# Side-chain preferences of a nanobody against a desulfoferrodoxin iron-binding domain

The target, a desulfoferrodoxin ferrous iron-binding domain-containing protein from Campylobacterales, has the sequence: MLRRDALKLAAIAALATTYASAYDEKLIVNKKKMEIKDPANMTELELKHSPEIKVGAADAQGFSLVEVNIGQKGVIHPSVDNHWIYEIELLADGKKVADVSLEPTTSRGFLAARVNTKDVKILSAISRCNLHGEYSASIKL

The starting nanobody (VHH) is: EVQLVESGGGVVQPGGSLRLSCVASRIGSEIEAVAWYRQTPGNQRDWLATILLSGLTLYADSVKGRFTVSRDNAKNTVYLQMNSLRPEDTALYYCRDEDDDYWGQGTLVTVSS

Predicted starting complex, target first:
């Protein structure tokens, strides 16, 4: 482990801290993991926070366009200074394959990725709201 | 259903104080997040403060240090204590249910010079 390797590690750590989100992290006040009480009768709060996953046809190399909107059934979560979706994760069979960090006012809860869906049984997404915690949804492939 | 009823608005002199109340209830469950906003004619509603059931609070920079939000969960009431009032604080003040996006009717605050 040479001195240049230690400088590279310090630079990486410094870059990681400088890439922190522009918003005040103190705005994230609720990190509870929420569950849908009755999937047949979701509340407005549940609809507004639940991811909606859409999967396109696979391309020639087995990758499908996967799109995640935050809000189901046409309900769309807002993005304002004090209330927004700050993160979405996408998982294939429990393994993270993409995520997005979002800024209040300037972006809104959406993620799209080309995902290798060969042999994938379940796609899941997690939505994280600064006020209302995290919600998840899954689809079977 | 959600009920949101603001009260406590009125006329105060600059430098004065006023306490607003919002009775905020929902049948069958608690409202997790309640917020205060204000609106002047011709402008969008400005967010001021938010309070959670836990008592955790958020403030807009424009009112930090002058306004305090608090909550009495037993009474389903959220308060906004406004101190060191300025003519620029003249507005219609609303509480909002941030869970379901319902607004109260508003209560008028006038800070007269």
């Amino acid at each position: 482990m040479l001195r240049r390797d230690a400088l590279k590690l310090a630079a990486i750590a410094a870059l990681a801290t400088t890439y922190a989100s522009a918003y005040d992290e103190k705005l994230i006040v609720n990190k509870k993991k929420m569950e849908i009480k009755d999937p047949a009768n979701m509340t407005e709060l549940e609809l507004k926070h639940s991811p909606e996953i859409k999967v396109g046809a696979a391309d020639a190399q087995g990758f499908s366009l996967v799109e995640v909107n935050i809000g189901q059934k046409g309900v769309i979560h807002p993005s304002v200074d004090n209330h927004w979706i700050y993160e979405i994760e996408l998982l294939a069979d429990g393994k993270k394959v993409a995520d997005v960090s979002l800024e209040p006012t300037t972006s809104r809860g959406f993620l799209a990725a080309r995902v290798n869906t060969k042999d994938v049984k379940i796609l899941s997404a997690i939505s994280r709201c600064n006020l209302h915690g995290e919600y998840s949804a899954s689809i079977k492939l | 259903e959600v009920q949101l009823v603001e009260s406590g608005g009125g006329v105060v002199q600059p430098g004065g104080s006023l306490r607003l109340s919002c009775v905020a209830s929902r049948i069958g469950s608690e409202i997790e997040a309640v917020a205060w906003y204000r609106q002047t004619p011709g402008n969008q509603r400005d967010w001021l403060a938010t309070i959670l059931l836990s008592g955790l609070t958020l403030y807009a920079d424009s009112v930090k240090g002058r306004f305090t939000v608090s909550r009495d969960n037993a009474k389903n009431t959220v308060y906004l204590q406004m101190n060191s009032l300025r003519p620029e604080d003249t507005a219609l003040y609303y509480c909002r249910d941030e869970d379901d996006d319902y607004w109260g009717q508003g209560t008028l605050v006038t800070v007269s010079s």

The site comprises the target's helical residues K26, L27, E44, L45 and K48, its strand residue H132, and its loop residues V29, N30, P78, N82, H83, N130 and L131. The nanobody's CDR2 covers target L27, V29 and L131, while CDR3 reaches L45, K48, N82, L131 and H132. From CDR1, E32 rests against target H132, and framework residues Y37 and W47 meet target N82.

All structures and binding effects described here are inferred by computation, and none has been measured. Numbering is sequential along each chain and follows no antibody scheme. Swaps always refer to the nanobody. Each mutant is built on and compared with the reference, the leading design at that point, which is initially the starting sequence.

## CDR3 aspartates and the CDR2 leucines

With D99Y, in CDR3, predicted affinity falls sharply. The aspartate lies against target L45 and hydrogen-bonds to H132, while its backbone bonds to K48. The mutant cannot be placed reliably on the target, perhaps because a bulky ring does not fit where the small carboxylate sits.

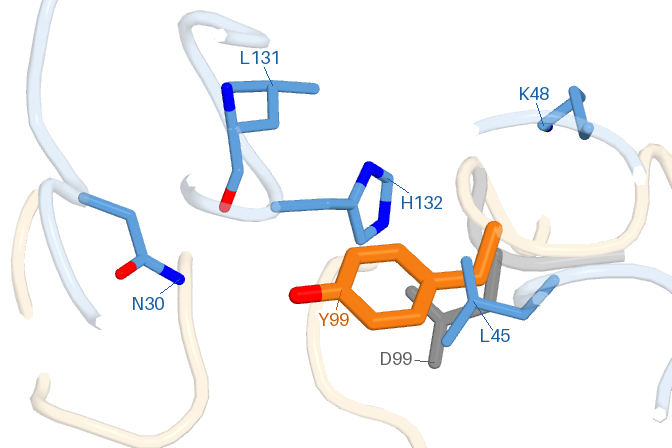
D99Y overlaid on the reference pose near target L45, K48 and H132, with the old side chain gray, the new one orange and target residues blue. Dashes in these pictures mark polar contacts in a single prediction; the text counts only contacts that most of the models share.

The double swap L58N/D101N also brings a large fall in predicted affinity. In the reference, CDR2's L58 covers target L27 and V29, and CDR3's D101 forms a salt bridge with K48. The mutant gives up both a hydrophobic side chain and a charge, and yields no dependable complex, so the two effects cannot be separated.

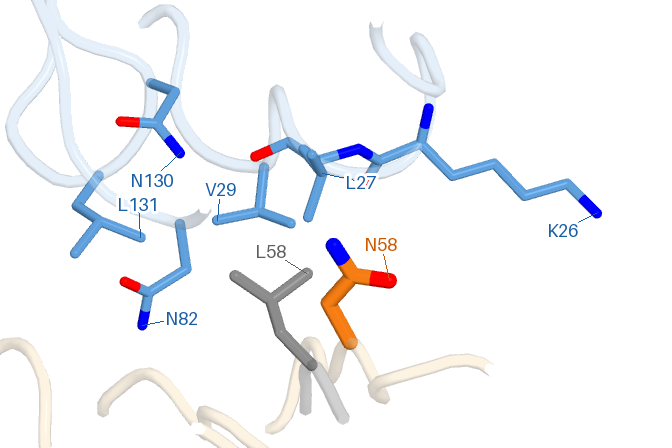
The L58N swap beside target L27, V29 and L131.

L56F, in CDR2, leaves predicted affinity essentially unchanged. Leucine only grazes target V29, and phenylalanine does the same. The extra hydrophobic surface apparently finds nothing to bury itself against, and the reference keeps L56.

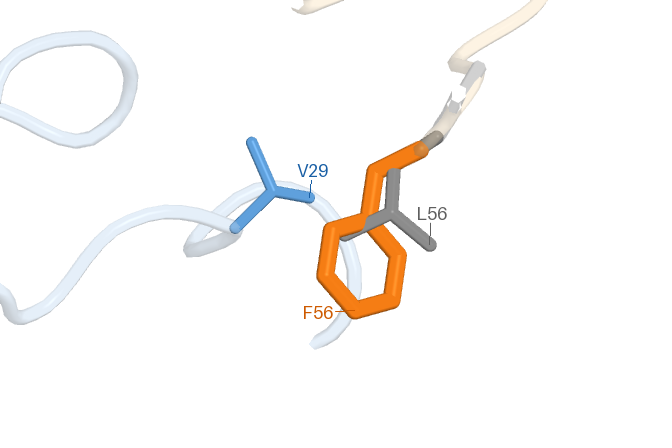
L56F next to target V29.

Predicted affinity falls with L52N, also in CDR2. Leucine's nonpolar contact with target V29 gives way to a hydrogen bond to that residue's backbone, and the nanobody settles differently. Its A33 and W47 gain contacts with target N30 and L131, but E32, Y37 and T50 lose their hold on target H132, N82 and L131, respectively. Nanobody R26 also comes near the like-charged target K32. The new bond seems poor compensation for this rearrangement.

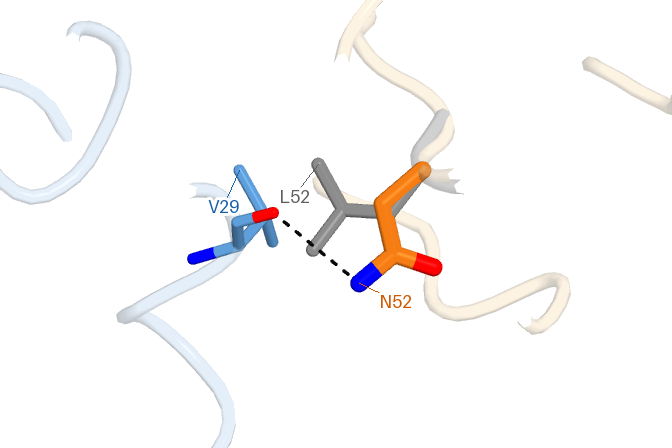
L52N at target V29, with the old binder overlaid on the new pose.

## The acidic stretch of CDR3 and its CDR2 partners

E98D lowers predicted affinity steeply. The glutamate hydrogen-bonds to target N82, leans on L131 and bonds through its backbone to K48. Aspartate keeps the charge but is one methylene shorter, and no credible binding mode emerges. Charge alone is evidently insufficient, and reach may matter.

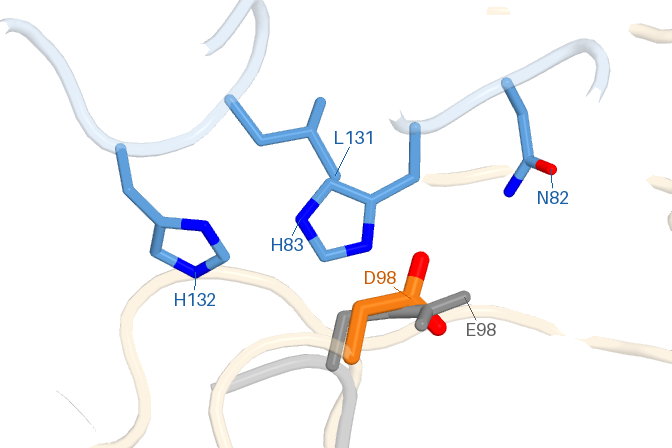
E98D overlaid on the reference pose among target N82, H83, L131 and H132.

For D99K, the fall in predicted affinity is again large, and the mutant's position on the target is uncertain. Lysine cannot accept a hydrogen bond from target H132 as aspartate can, and it would bring a long, positive side chain close to K48.

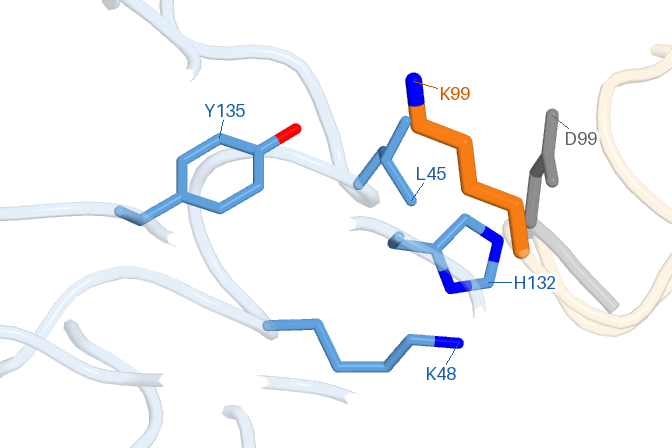
D99K overlaid on the reference pose near target L45, K48 and H132.

Combining L58M/D99E makes predicted affinity fall a long way. Both swaps are conservative: methionine remains hydrophobic where leucine meets target L27 and V29, and glutamate remains acidic where aspartate meets H132. Even so, no reliable complex forms. The added length at 99 is a plausible cause, but neither swap is tested alone.

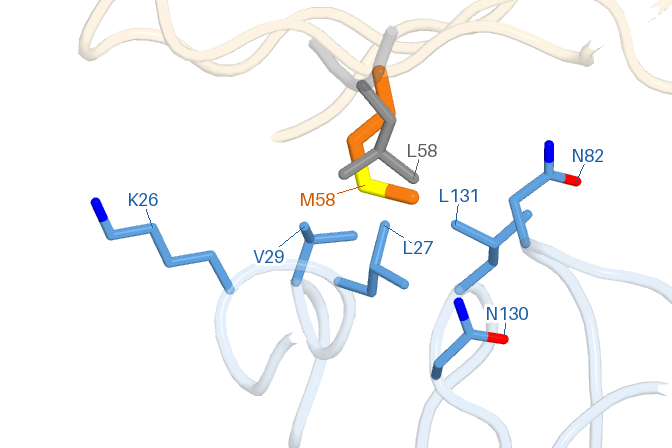
The L58M swap beside target L27, V29 and L131.

D99R causes a severe fall in predicted affinity. Nothing dependable replaces the aspartate's contacts with target L45, K48 and H132. Together with the tyrosine and lysine mutants, this suggests that the position needs a compact hydrogen-bond acceptor.

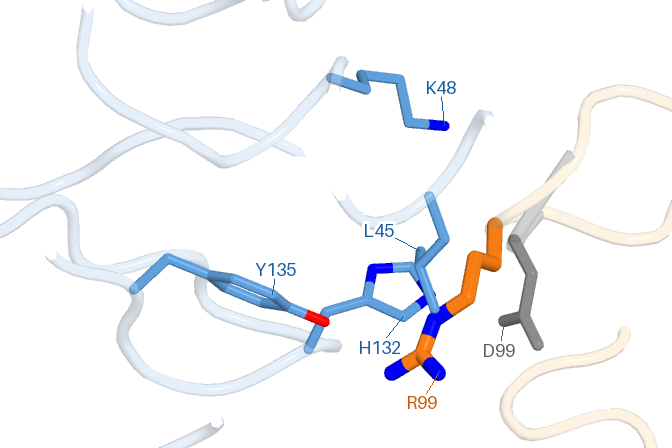
D99R overlaid on the reference pose near target L45, K48 and H132.

Under D101Y, predicted affinity stays about level. The salt bridge to target K48 disappears, and the ring instead lies against P78 and H83, hydrogen-bonding to the latter. Nanobody Y37 also loses its bond to target N82. Gains and losses appear to cancel, and the reference is unchanged.

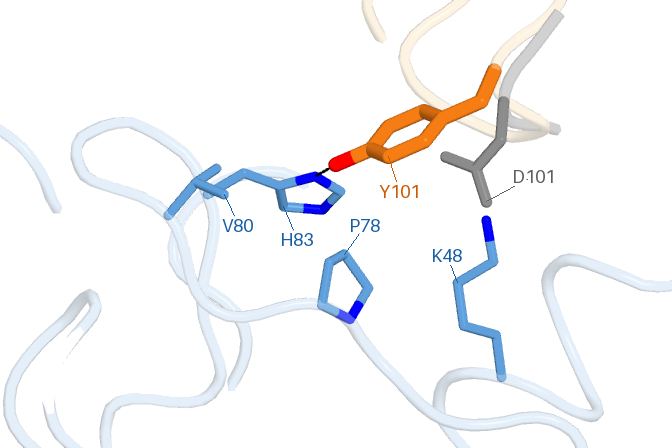
D101Y with target K48, P78 and H83.

Predicted affinity falls heavily for D99Y/D101G. The swaps remove the aspartate that bonds to target H132 and the one that pairs with K48, and the nanobody has no well-defined placement. D99Y alone is already very costly, and any flexibility added by glycine does not rescue it.

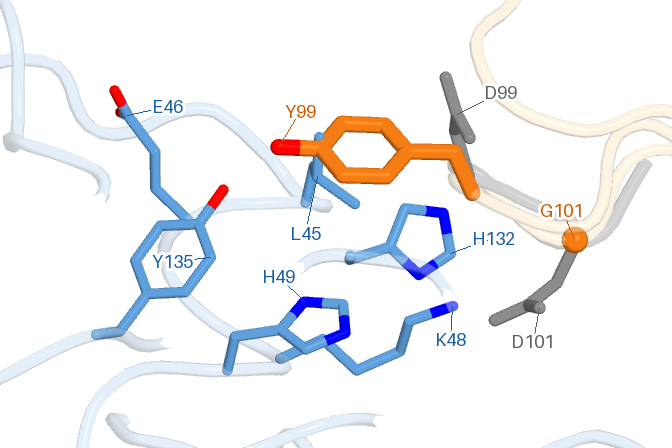
D99Y/D101G overlaid on the reference pose near target L45, K48 and H132.

## CDR2 against target L27, V29 and L131

T50Q/L58I produces a large fall in predicted affinity. In the reference, the small T50 sits against target L131, and L58 spans L27 and V29. A longer glutamine could crowd L131, but with no trustworthy structure and two swaps at once, this mutant cannot establish the cause.

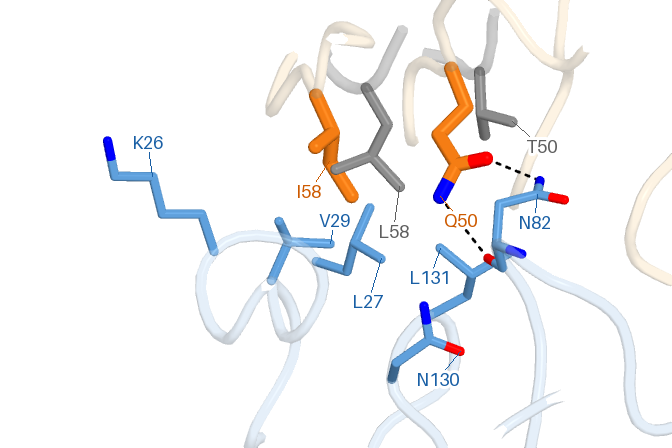
T50Q/L58I near target L27, V29 and L131.

With L56K, predicted affinity rises. Where leucine only brushes target V29, lysine lies along it and hydrogen-bonds to its backbone. A flexible chain ending in a donor probably suits this edge of the site, since it offers both nonpolar and polar contact, unlike phenylalanine. This mutant becomes the reference.

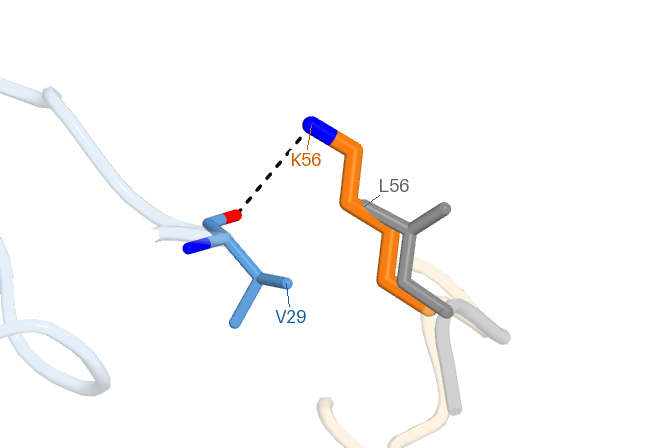
L56K next to target V29.

L52F makes predicted affinity fall sharply. The leucine's contact with target V29 has no reliable counterpart, as the mutant does not settle into a convincing complex. Read alongside L52N, the result suggests that this position needs a nonpolar side chain but lacks room for an aromatic ring.

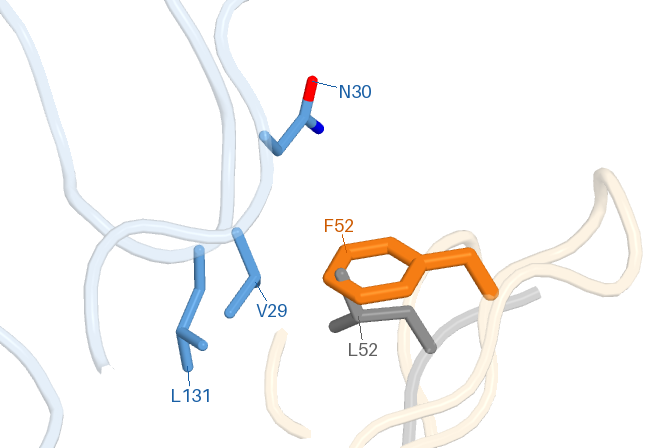
L52F among target V29, N30 and L131.

## CDR3 around target K48 and H83

Predicted affinity falls markedly with Y102P. Neither tyrosine nor proline makes a lasting contact with the target, so the contacts do not explain the result. Proline restricts the backbone and lacks an amide hydrogen, which might distort the CDR3 segment just before it.

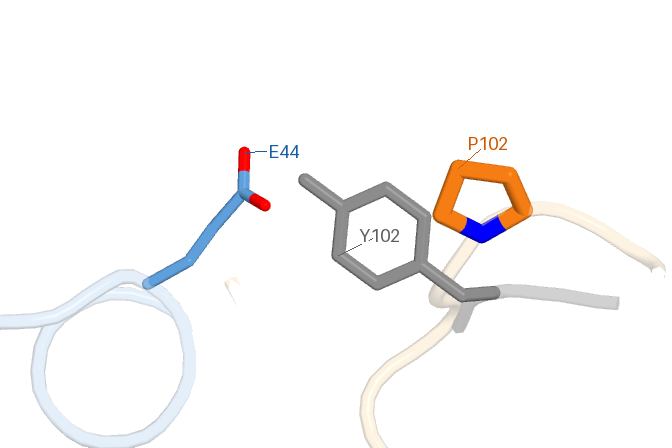
Y102P shown with target E44.

E98L likewise gives a large fall in predicted affinity. In the current reference, the glutamate's backbone bonds to target K48. With leucine, the backbone bonds to H83 instead and the side chain touches L131. Since aspartate also fares badly, the position may need glutamate's length and polar tip together.

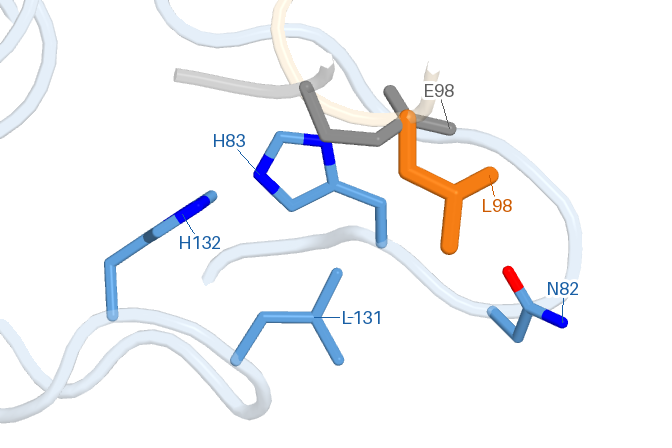
E98L among target N82, H83, L131 and H132.

D101G has no appreciable effect on predicted affinity. Glycine abandons the salt bridge to target K48 without making a replacement contact, and nanobody E98 loses its backbone bond to the same lysine. The salt bridge therefore seems dispensable, as D101Y also implies, which points to L58N as the likelier liability in L58N/D101N. The reference retains D101.

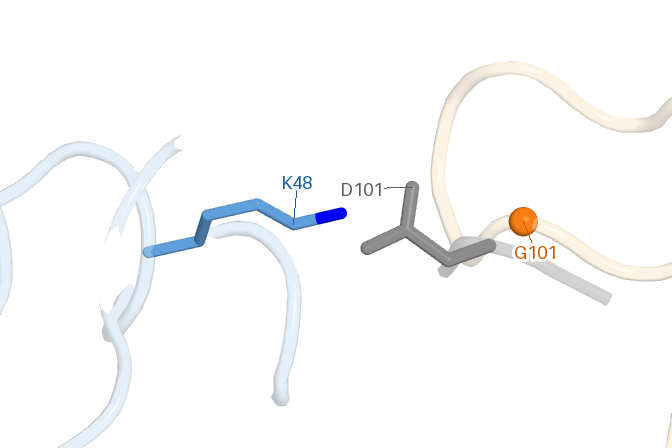
D101G beside target K48.

## The CDR2 hydrophobic patch and the CDR3 flank

L58I on its own raises predicted affinity. Isoleucine keeps the contact with target L27 but not with V29, and nanobody E98 loses its backbone bond to target K48. These losses do not explain the gain, although the β-branched side chain may suit the local backbone better. The result casts suspicion on T50Q in the earlier pair, with the caveat that K56 is now present. I58 joins the reference.

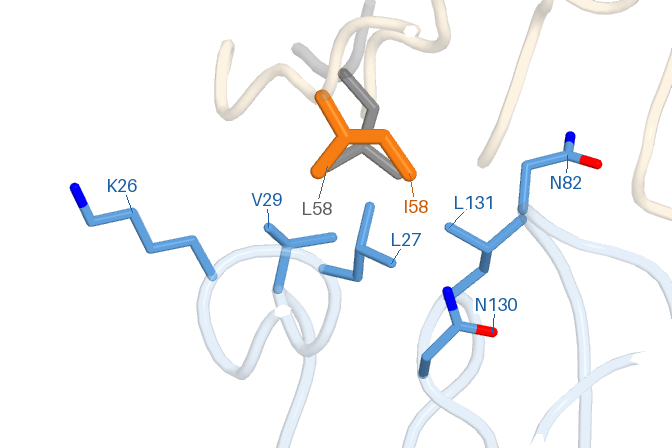
L58I beside target L27, V29 and L131.

For L52I/D101Y, predicted affinity rises. Leucine at 52 touches target V29 and L131, whereas isoleucine touches V29 and N30, and nanobody E32 gains a hydrogen bond to N30. Y101 again trades the K48 salt bridge for contact with target P78 and H83, including a bond to H83, and nanobody Y37 again releases target N82. D101Y alone is neutral on the starting sequence, so I52 may drive the gain, but it is never isolated and the swaps could cooperate. Both are carried forward.

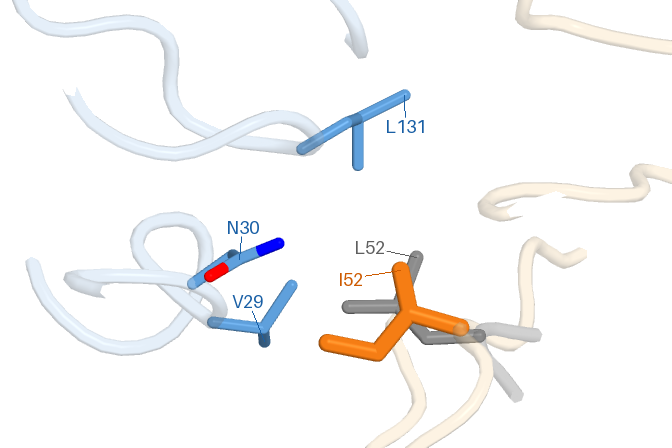
The L52I swap among target V29, N30 and L131.

## The resulting interface

The best design carries L52I/L56K/L58I/D101Y. Its predicted affinity is far above that of the starting nanobody, and its interface is modelled with confidence.

Its sequence is: EVQLVESGGGVVQPGGSLRLSCVASRIGSEIEAVAWYRQTPGNQRDWLATIILSGKTIYADSVKGRFTVSRDNAKNTVYLQMNSLRPEDTALYYCRDEDDYYWGQGTLVTVSS

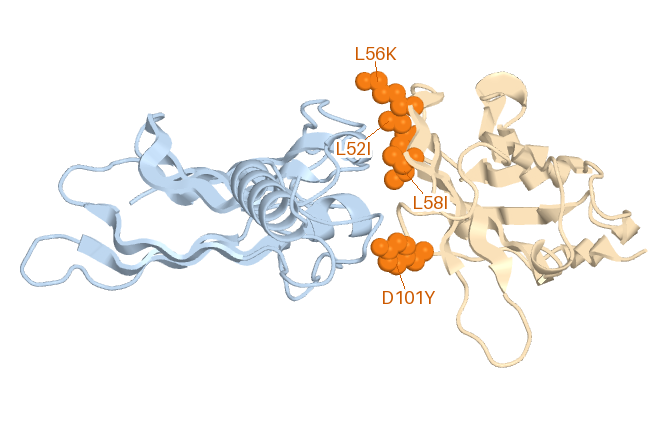
The final complex, with the target pale blue, the nanobody pale orange and the side chains that differ from the start as orange spheres.

The predictions favor a binder that preserves D99 and E98 in CDR3. The short, acidic D99 engages target L45, K48 and H132, while E98 lies against L131. Around them, nanobody A33 and T50 also meet target L131, E32 meets N30 and H132, and W47 meets N82, though none of these four is tested alone.

In CDR2, the predictions favor medium-sized, branched aliphatic side chains, with I52 against target V29 and N30 and I58 against L27. Position 56 prefers lysine, which keeps its contact with target V29 in the final model, although its bond to that residue's backbone is no longer evident. Position 101 is permissive: it needs no charge, and tyrosine there can reach target P78 and H83.

The swaps to avoid, by the same predictions, are aromatic or basic residues at 99, a shorter or nonpolar residue at 98, asparagine or phenylalanine at 52, and proline at 102. T50Q, L58N and D99E are also suspect, though each is seen only alongside another swap.